User: A loop phenylalanine lies between a tyrosine and a glutamate at the binding site on my target, a bacterial PilT-like protein. What does this surface want from a nanobody?

Target sequence: MISVDTNVIIRLLTGDEQEQFQRAKSLFANENILIATTVILECEWVLRYAYHFSPDEIVNGFQALFGLSNVKLQEASGIYTAIHWHKQGMDFADAIHLATSQGSESFATFDKKFIKSALEITDLLVNEP

Starting nanobody: QVQLVESGGALVQPGGSLRLSCAASGFSVGNAVIRWYRQAPGKEREWVAGMWYFFETQSYEDSVKGRFTISRDDARNTVYLQMNSLKPEDTAVYYCNVYKKKWYWGQGTQVTVSS

Predicted structure:
Amino acid sequence: MISVDTNVIIRLLTGDEQEQFQRAKSLFANENILIATTVILECEWVLRYAYHFSPDEIVNGFQALFGLSNVKLQEASGIYTAIHWHKQGMDFADAIHLATSQGSESFATFDKKFIKSALEITDLLVNEP
Amino acid sequence: QVQLVESGGALVQPGGSLRLSCAASGFSVGNAVIRWYRQAPGKEREWVAGMWYFFETQSYEDSVKGRFTISRDDARNTVYLQMNSLKPEDTAVYYCNVYKKKWYWGQGTQVTVSS
Repeated sequence: MISVDTNVIIRLLTGDEQEQFQRAKSLFANENILIATTVILECEWVLRYAYHFSPDEIVNGFQALFGLSNVKLQEASGIYTAIHWHKQGMDFADAIHLATSQGSESFATFDKKFIKSALEITDLLVNEP
Repeated sequence: QVQLVESGGALVQPGGSLRLSCAASGFSVGNAVIRWYRQAPGKEREWVAGMWYFFETQSYEDSVKGRFTISRDDARNTVYLQMNSLKPEDTAVYYCNVYKKKWYWGQGTQVTVSS
């Protein structure tokens, strides 16, 4: 099983550097792949801000990638929950943070938009401290 | 040299259909993420549709879902945008766009939806 960093995934998804794309494609064709939660978070940021992909494009790309039989996620249930909340309007990073913190009594933030989204979308407590 | 040339823009009545073409040269459309953007007068350019390189997964902006379809013809090295049930708010210059080490844009094709 091989872990991959953000750049390997970005090359696979975008094909923006052909030599590295071919090497990433070969890696995903021949190996079992583990993707860390922090890598997924960084991928979304890079695709949105450096490549100007929309949220819908990014979710579609992630769902295609995560659907490969040889790809495993470090925190699969948390990531799928976060994607579900994100599709209902929660910011992706907020969704990841909340989904991976579900063992806690509550989540504290100063972000009023995050508090509102969590109230509308989840049954989890998200409050200003 | 990477080049993108859009064509197929026209004046159509509401409810009409158009198919836009983006002819590529200098690279293979089968090796790139190709996207359609549009820009209405006085507005910023907005994403319309895209196709992921590796998975050929299609994606659409919410206002065009079910009406627009992106497709690719590798033999002709061309990407298409089929636009059905056109509305006046679809009036814009439509651009195709690719990333190959940097961003490349076509010159655009005008779509006007008006009675």

Reply: That residue is target F53, near Y51 and E57. The site also has a hydrophobic patch, formed by helix residues including L13, F21, A64 and L68, and a loop running through T14, G15 and D16. All structures and outcomes here are model predictions, untested by experiment. Each candidate makes swaps in the nanobody and is compared with the parent sequence, the best design up to that point.

User: Would S59A bind the target less well than the parent sequence?

Reply: No, it is predicted to bind about as well. Serine and alanine at this CDR2 position both rest against target N60, so the hydroxyl seems to add little here. The parent sequence keeps serine.

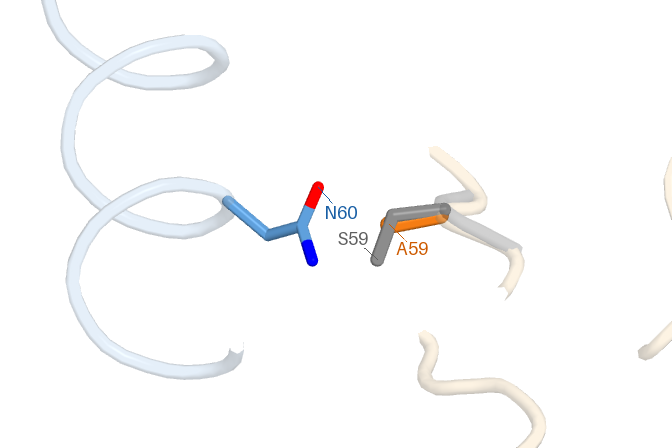
S59A beside target N60, with the old binder laid onto the new pose, the old side chain gray, the new one orange and target residues blue. Here and below, any dashes link polar atoms that lie close in one sampled model; some don't hold up in repeat predictions, and the text doesn't count them.

User: Claim: K101G makes a better binder than the parent sequence. Agree or disagree?

Reply: Agree, predicted binding improves, and the swap is kept. Neither residue makes a steady target contact from this CDR3 position, so contacts don't explain the gain. Glycine may let the loop bend more easily.

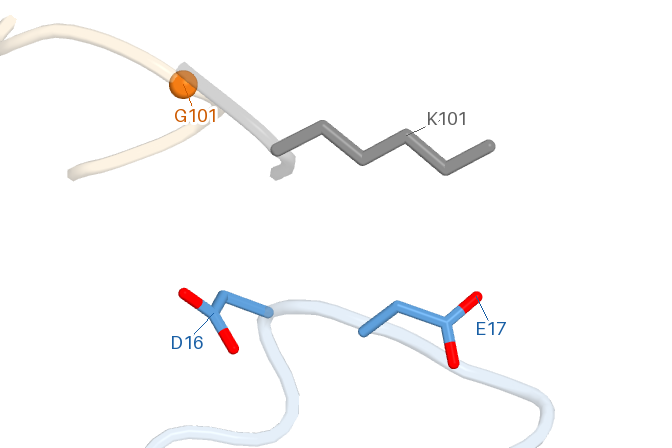
K101G with target D16 and E17.

User: Summarise what Y53W does to binding.

Reply: Predicted binding is reduced, so tyrosine stays. Either ring at this CDR2 position lies against target F21, but hydrogen bonds disappear elsewhere, from binder R35 to the target H52 backbone and from binder W52 to target N60. The larger ring may nudge the nanobody out of register.

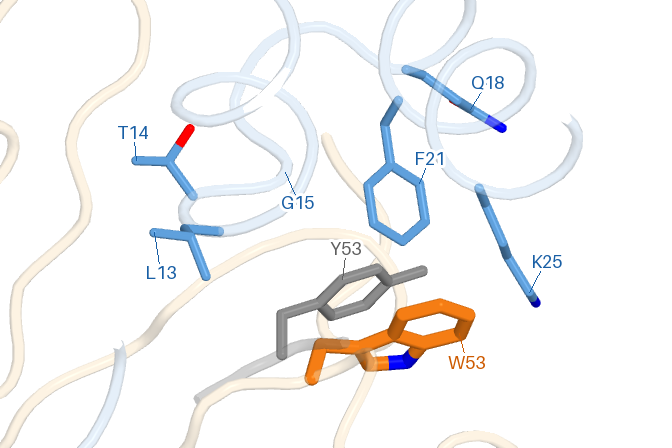
Y53W with target L13, T14, Q18 and F21.

User: Would F55Y bind less well than the parent sequence?

Reply: Yes, far less well in the model, and it is dropped. Binder F55, in CDR2, nestles among target L13, A64, L65 and L68, whereas the tyrosine candidate cannot be placed reliably. The likely cost is burying a hydroxyl among side chains that offer it no hydrogen bond.

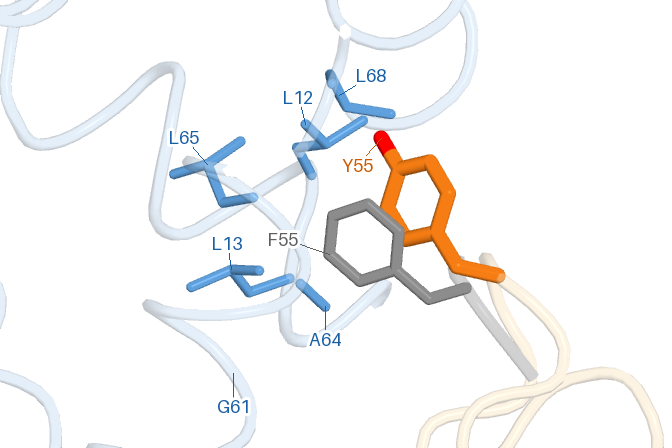
F55Y laid onto the parent's pose, among target L13, A64, L65 and L68.

User: Claim: V33A improves on the parent sequence. Agree or disagree?

Reply: Disagree; it is predicted to bind worse, so valine stays. Binder V33, in CDR1, touches target T14 and F53, and with alanine the binding arrangement becomes uncertain. In this parent, trimming the side chain may leave a gap.

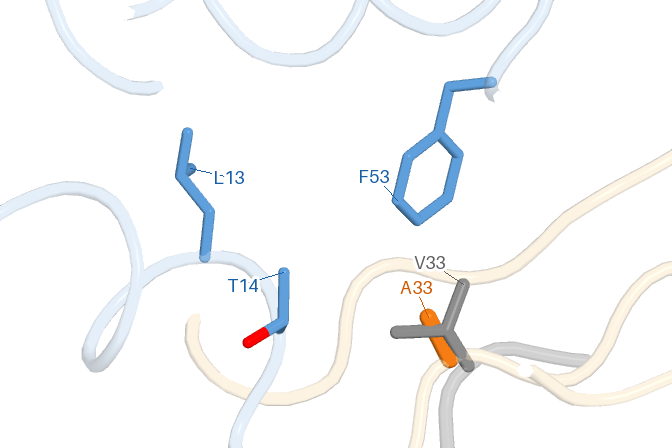
V33A with target L13, T14 and F53.

User: What is the binding consequence of W52L?

Reply: Sharply reduced binding is predicted, and the swap is not kept. The CDR2 tryptophan spreads over target L13, F53, E57 and G61, and hydrogen-bonds to N60 and the E57 backbone. With leucine, the model finds no dependable pose, which suggests that this parent relies on the broad ring to seat itself.

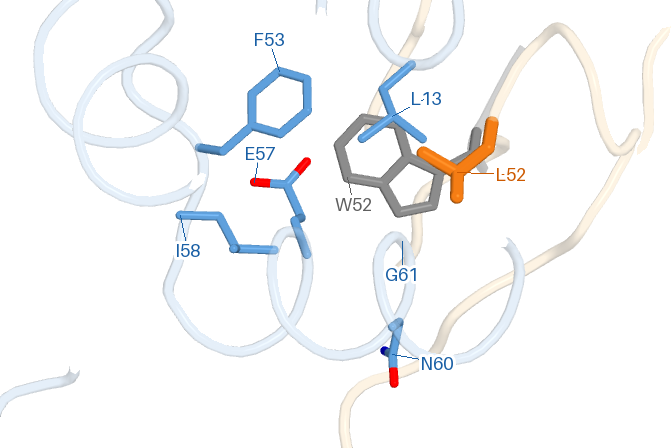
W52L with target L13, F53, E57, N60 and G61.

User: Would A32V+Q58P+K100L bind less well than the parent sequence?

Reply: Yes, weaker binding is expected, and the set is dropped. In the parent, binder A32 and K100 have no lasting contacts, while the backbone of Q58 in CDR2 hydrogen-bonds to target N60. The candidate's placement is unresolved. Proline could distort that backbone, but its effect cannot be separated from the other swaps.

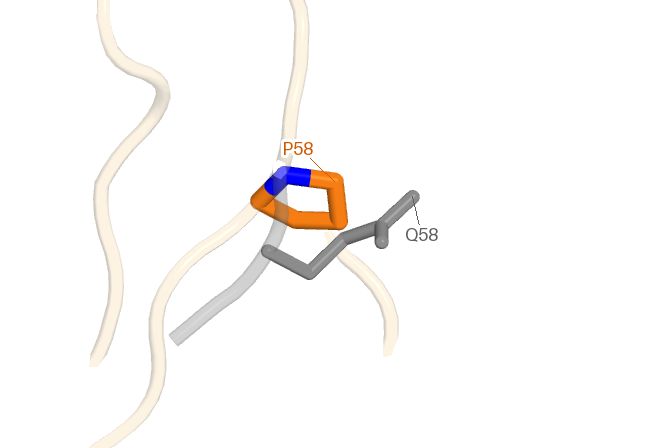
Q58P, with no target residue near enough to draw.

User: Claim: N31D+Y53P+K100L binds better than the parent sequence. Agree or disagree?

Reply: Agree, it binds better in the model, and all three swaps carry forward. Binder N31 in CDR1 only grazes target G15, whereas D31 lies against Q18 and F21. Binder P53 keeps the tyrosine's contact with target F21 and adds L13, and binder L100 reaches target D16.

Elsewhere, binder V33 gains a backbone-to-backbone hydrogen bond with target T14 and binder Y99 meets target D16, though binder R35 loses its bond to the target H52 backbone. A compact proline may let the loops settle closer, but no single swap can take the credit.

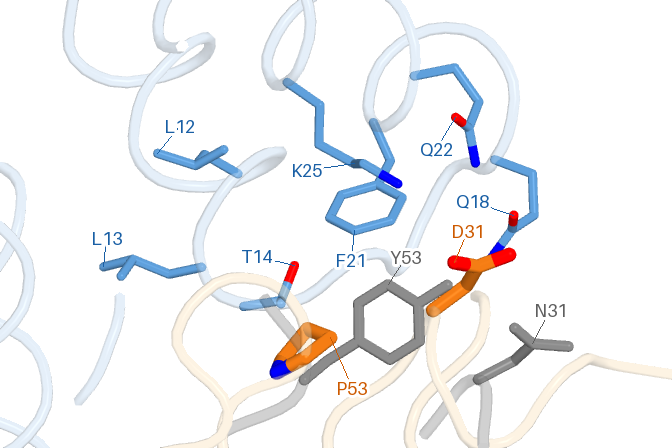
Y53P and N31D with target L13, T14, Q18, F21 and Q22.

User: Summarise the effect of W52L on this parent sequence.

Reply: Predicted binding is enhanced, and leucine is kept. It touches only target F53, giving up the tryptophan's contacts with L13, E57, N60 and G61. Meanwhile, binder P53 gains target T14, binder F55 gains target L12, and binder S59 shifts its packing from target N60 to D56.

The same swap is very damaging in the model before N31D+Y53P+K100L. Plausibly, those changes reseat the loops so that a smaller residue now lets its neighbours close in. A swap's value can depend on the sequence around it.

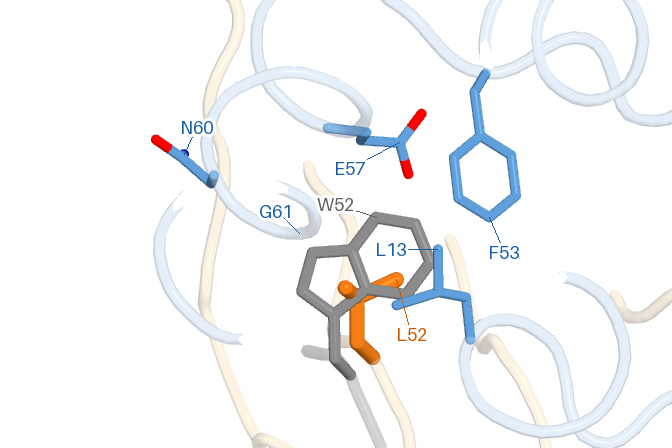
W52L with target L13, F53, E57, N60 and G61.

User: Would D31H bind less well than the parent sequence?

Reply: Yes, it is predicted to bind less well, so aspartate stays. Histidine retains the backbone hydrogen bond to target Q18 and the contact with F21, and even adds packing and further hydrogen bonding with Q18. The contacts don't account for the loss.

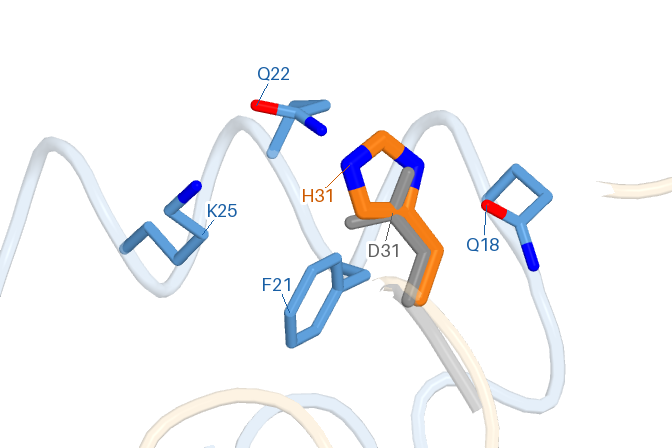
D31H with target Q18, F21, Q22 and K25.

User: Claim: L52Q+F55W+S59K is a better binder than the parent sequence. Agree or disagree?

Reply: Disagree; modelled binding is far worse, and the set is discarded. In the parent, binder L52 touches target F53, binder F55 fills the hydrophobic patch, and binder S59 lies against target D56 and E57 while hydrogen-bonding to N60. The candidate has no trustworthy pose. Added polarity at 52 or bulk at 55 or 59 could each be responsible.

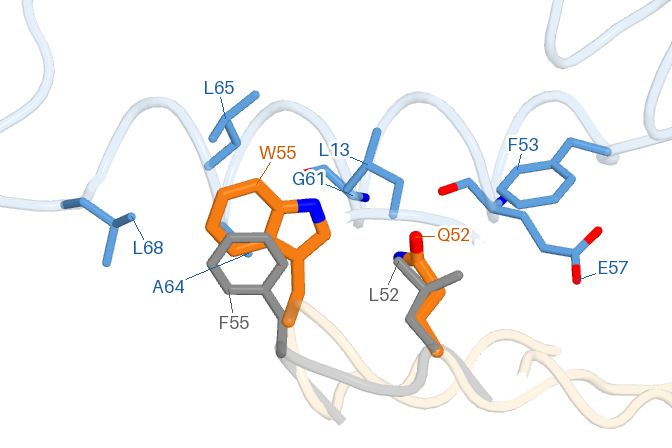
F55W and L52Q laid onto the parent's pose, with target L13, F53, A64, L65 and L68.

User: Summarise what R35V means for binding.

Reply: Greatly reduced binding is predicted, so arginine stays. Binder R35, in CDR1, lies against target F53, hydrogen-bonds to the Y51 backbone and forms a salt bridge with E57. The valine candidate cannot be positioned with confidence, probably because a short, neutral side chain supplies neither the reach nor the charge.

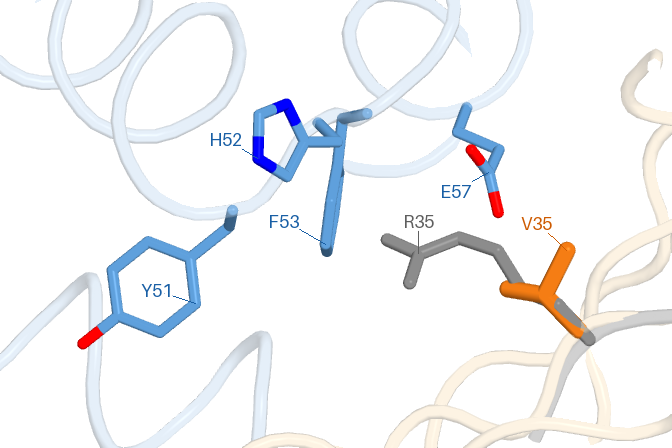
R35V laid onto the parent's pose, with target Y51, H52, F53 and E57.

User: Would F55L bind less well than the parent sequence?

Reply: No, about as well by prediction, and the parent sequence is unchanged. Phenylalanine contacts target L12, L13, A64, L65 and L68, while leucine only brushes A64 and L68. Binder F54 moves onto target L13, A64 and L65, leaving F21 and K25, and binder V33 loses its backbone bond with target T14. The neighbouring ring appears to compensate by covering the vacated patch.

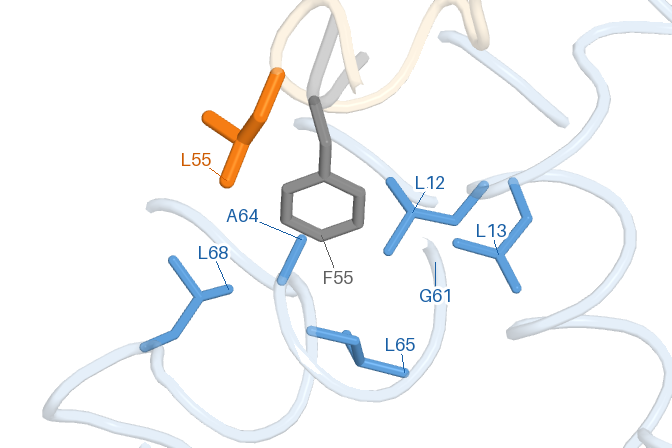
F55L with target L12, L13, A64, L65 and L68.

User: Claim: A32Q+Y99I+G101N improves on the parent sequence. Agree or disagree?

Reply: Disagree; it is expected to bind far worse and is dropped. Binder Q32 gains a hydrogen bond to the target G15 backbone, and binder D31 packs against target Q18, but CDR3 loosens. Its I99 only skims target D16 and Y51, where Y99 sits firmly, and N101 lacks glycine's light touch on D16. Binder L100 also loses target D16, and binder W103 loses target Y51. Those losses probably outweigh the gains, though no swap is isolated.

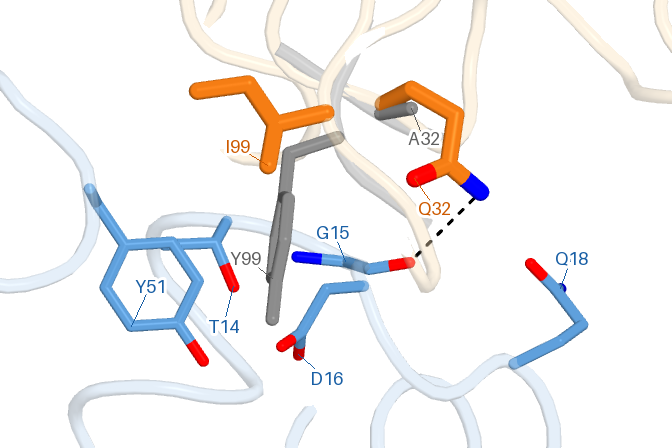
A32Q and Y99I with target T14, G15, D16, Q18 and Y51.

User: What is the binding consequence of Y99K?

Reply: Enhanced binding is predicted, and lysine carries forward. It preserves the packing against target D16 and Y51 and adds a salt bridge with D16, so a long chain with a positive tip seems well suited here. Binder G101 now hydrogen-bonds through its backbone to target D16, binder L100 meets target Q18, and binder R35 regains the target H52 backbone. Binder S59 loses its contact with target D56.

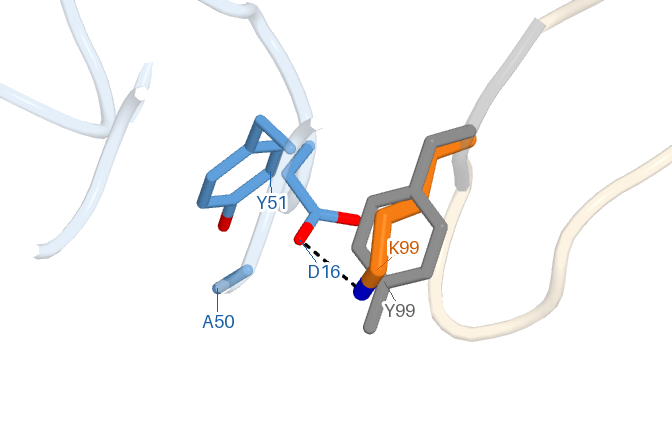
Y99K with target D16, A50 and Y51.

User: Would R35L+F54L+G101A bind less well than the parent sequence?

Reply: Yes, far less well in the prediction, and none of it is kept. The swaps remove binder R35's salt bridge to target E57, shrink the side chain lying on target L12, F21 and K25, and alter the glycine bonded to target D16. No reliable pose emerges. Given R35V, losing arginine may be enough, so this says little about the other swaps.

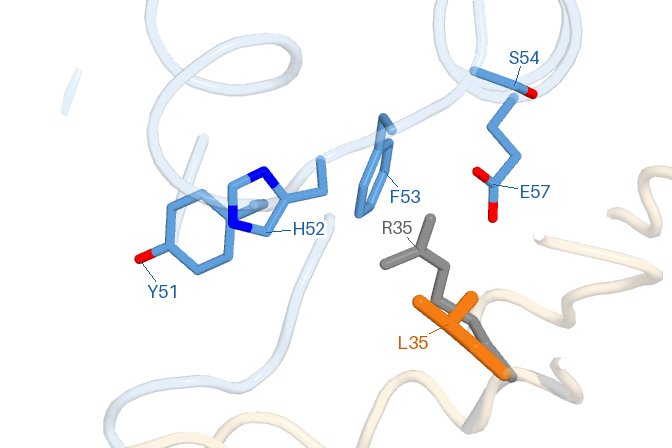
R35L laid onto the parent's pose, with target Y51, H52, F53 and E57.

User: Claim: A32V+V33A+F55L binds better than the parent sequence. Agree or disagree?

Reply: Agree, predicted binding improves, and the set is kept. Binder V32, like alanine, only grazes target T14, G15 and Q18. Binder A33 loses target F53 but keeps its packing and backbone bond with T14. Binder L55 gives up target L12 yet sits against L13, A64, L65 and L68. Binder F54 adds target F28, and binder G101 gains a backbone-to-backbone bond with target D16.

Alone, in earlier parents, V33A is unfavourable and F55L neutral. The gain may come from the combination or from the changed surroundings.

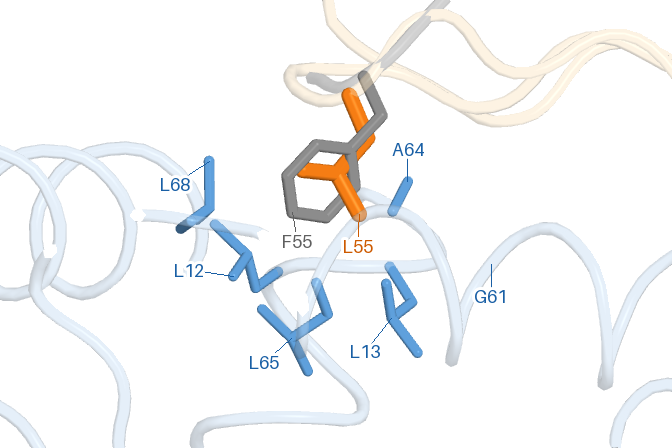
F55L with target L12, L13, A64, L65 and L68.

User: Which design is best overall?

Reply: That latest candidate, which has a confidently modelled interface and is predicted to bind far better than the start. It carries N31D+A32V+V33A+W52L+Y53P+F55L+Y99K+K100L+K101G.

Final nanobody: QVQLVESGGALVQPGGSLRLSCAASGFSVGDVAIRWYRQAPGKEREWVAGMLPFLETQSYEDSVKGRFTISRDDARNTVYLQMNSLKPEDTAVYYCNVKLGKWYWGQGTQVTVSS

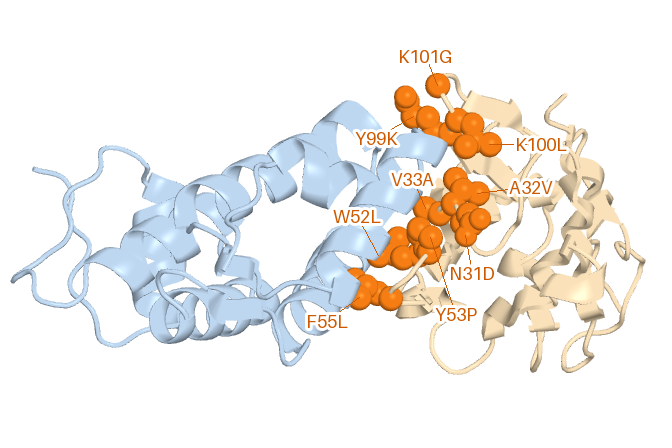
The final complex, with the target pale blue, the binder pale orange and side chains that differ from the start as orange spheres.

User: So what does this target want from a binder?

Reply: The predictions favor arginine at binder position 35, lying on target F53 and pairing with E57, which the nanobody's framework W47 also contacts. They favor lysine at 99 to pair with target D16, and glycine at 101, whose backbone bonds to the same residue. Nearby, binder W103 rests on target Y51 and H52.

In CDR2, they favor a nonpolar run, with L52 against target F53 and with P53, F54 and L55 covering the hydrophobic patch. Phenylalanine also serves at 55. In CDR1, they favor aspartate over histidine at 31, near target Q18 and Q22, and a small residue at 33 whose backbone pairs with target T14.

They argue against replacing binder R35 with an aliphatic residue, putting tyrosine at 55 or tryptophan at 53, and loosening CDR3 from target D16 and Y51. Smaller side chains at binder 33 and 52 are favored only alongside other changes, so each needs judging in the sequence that will carry it.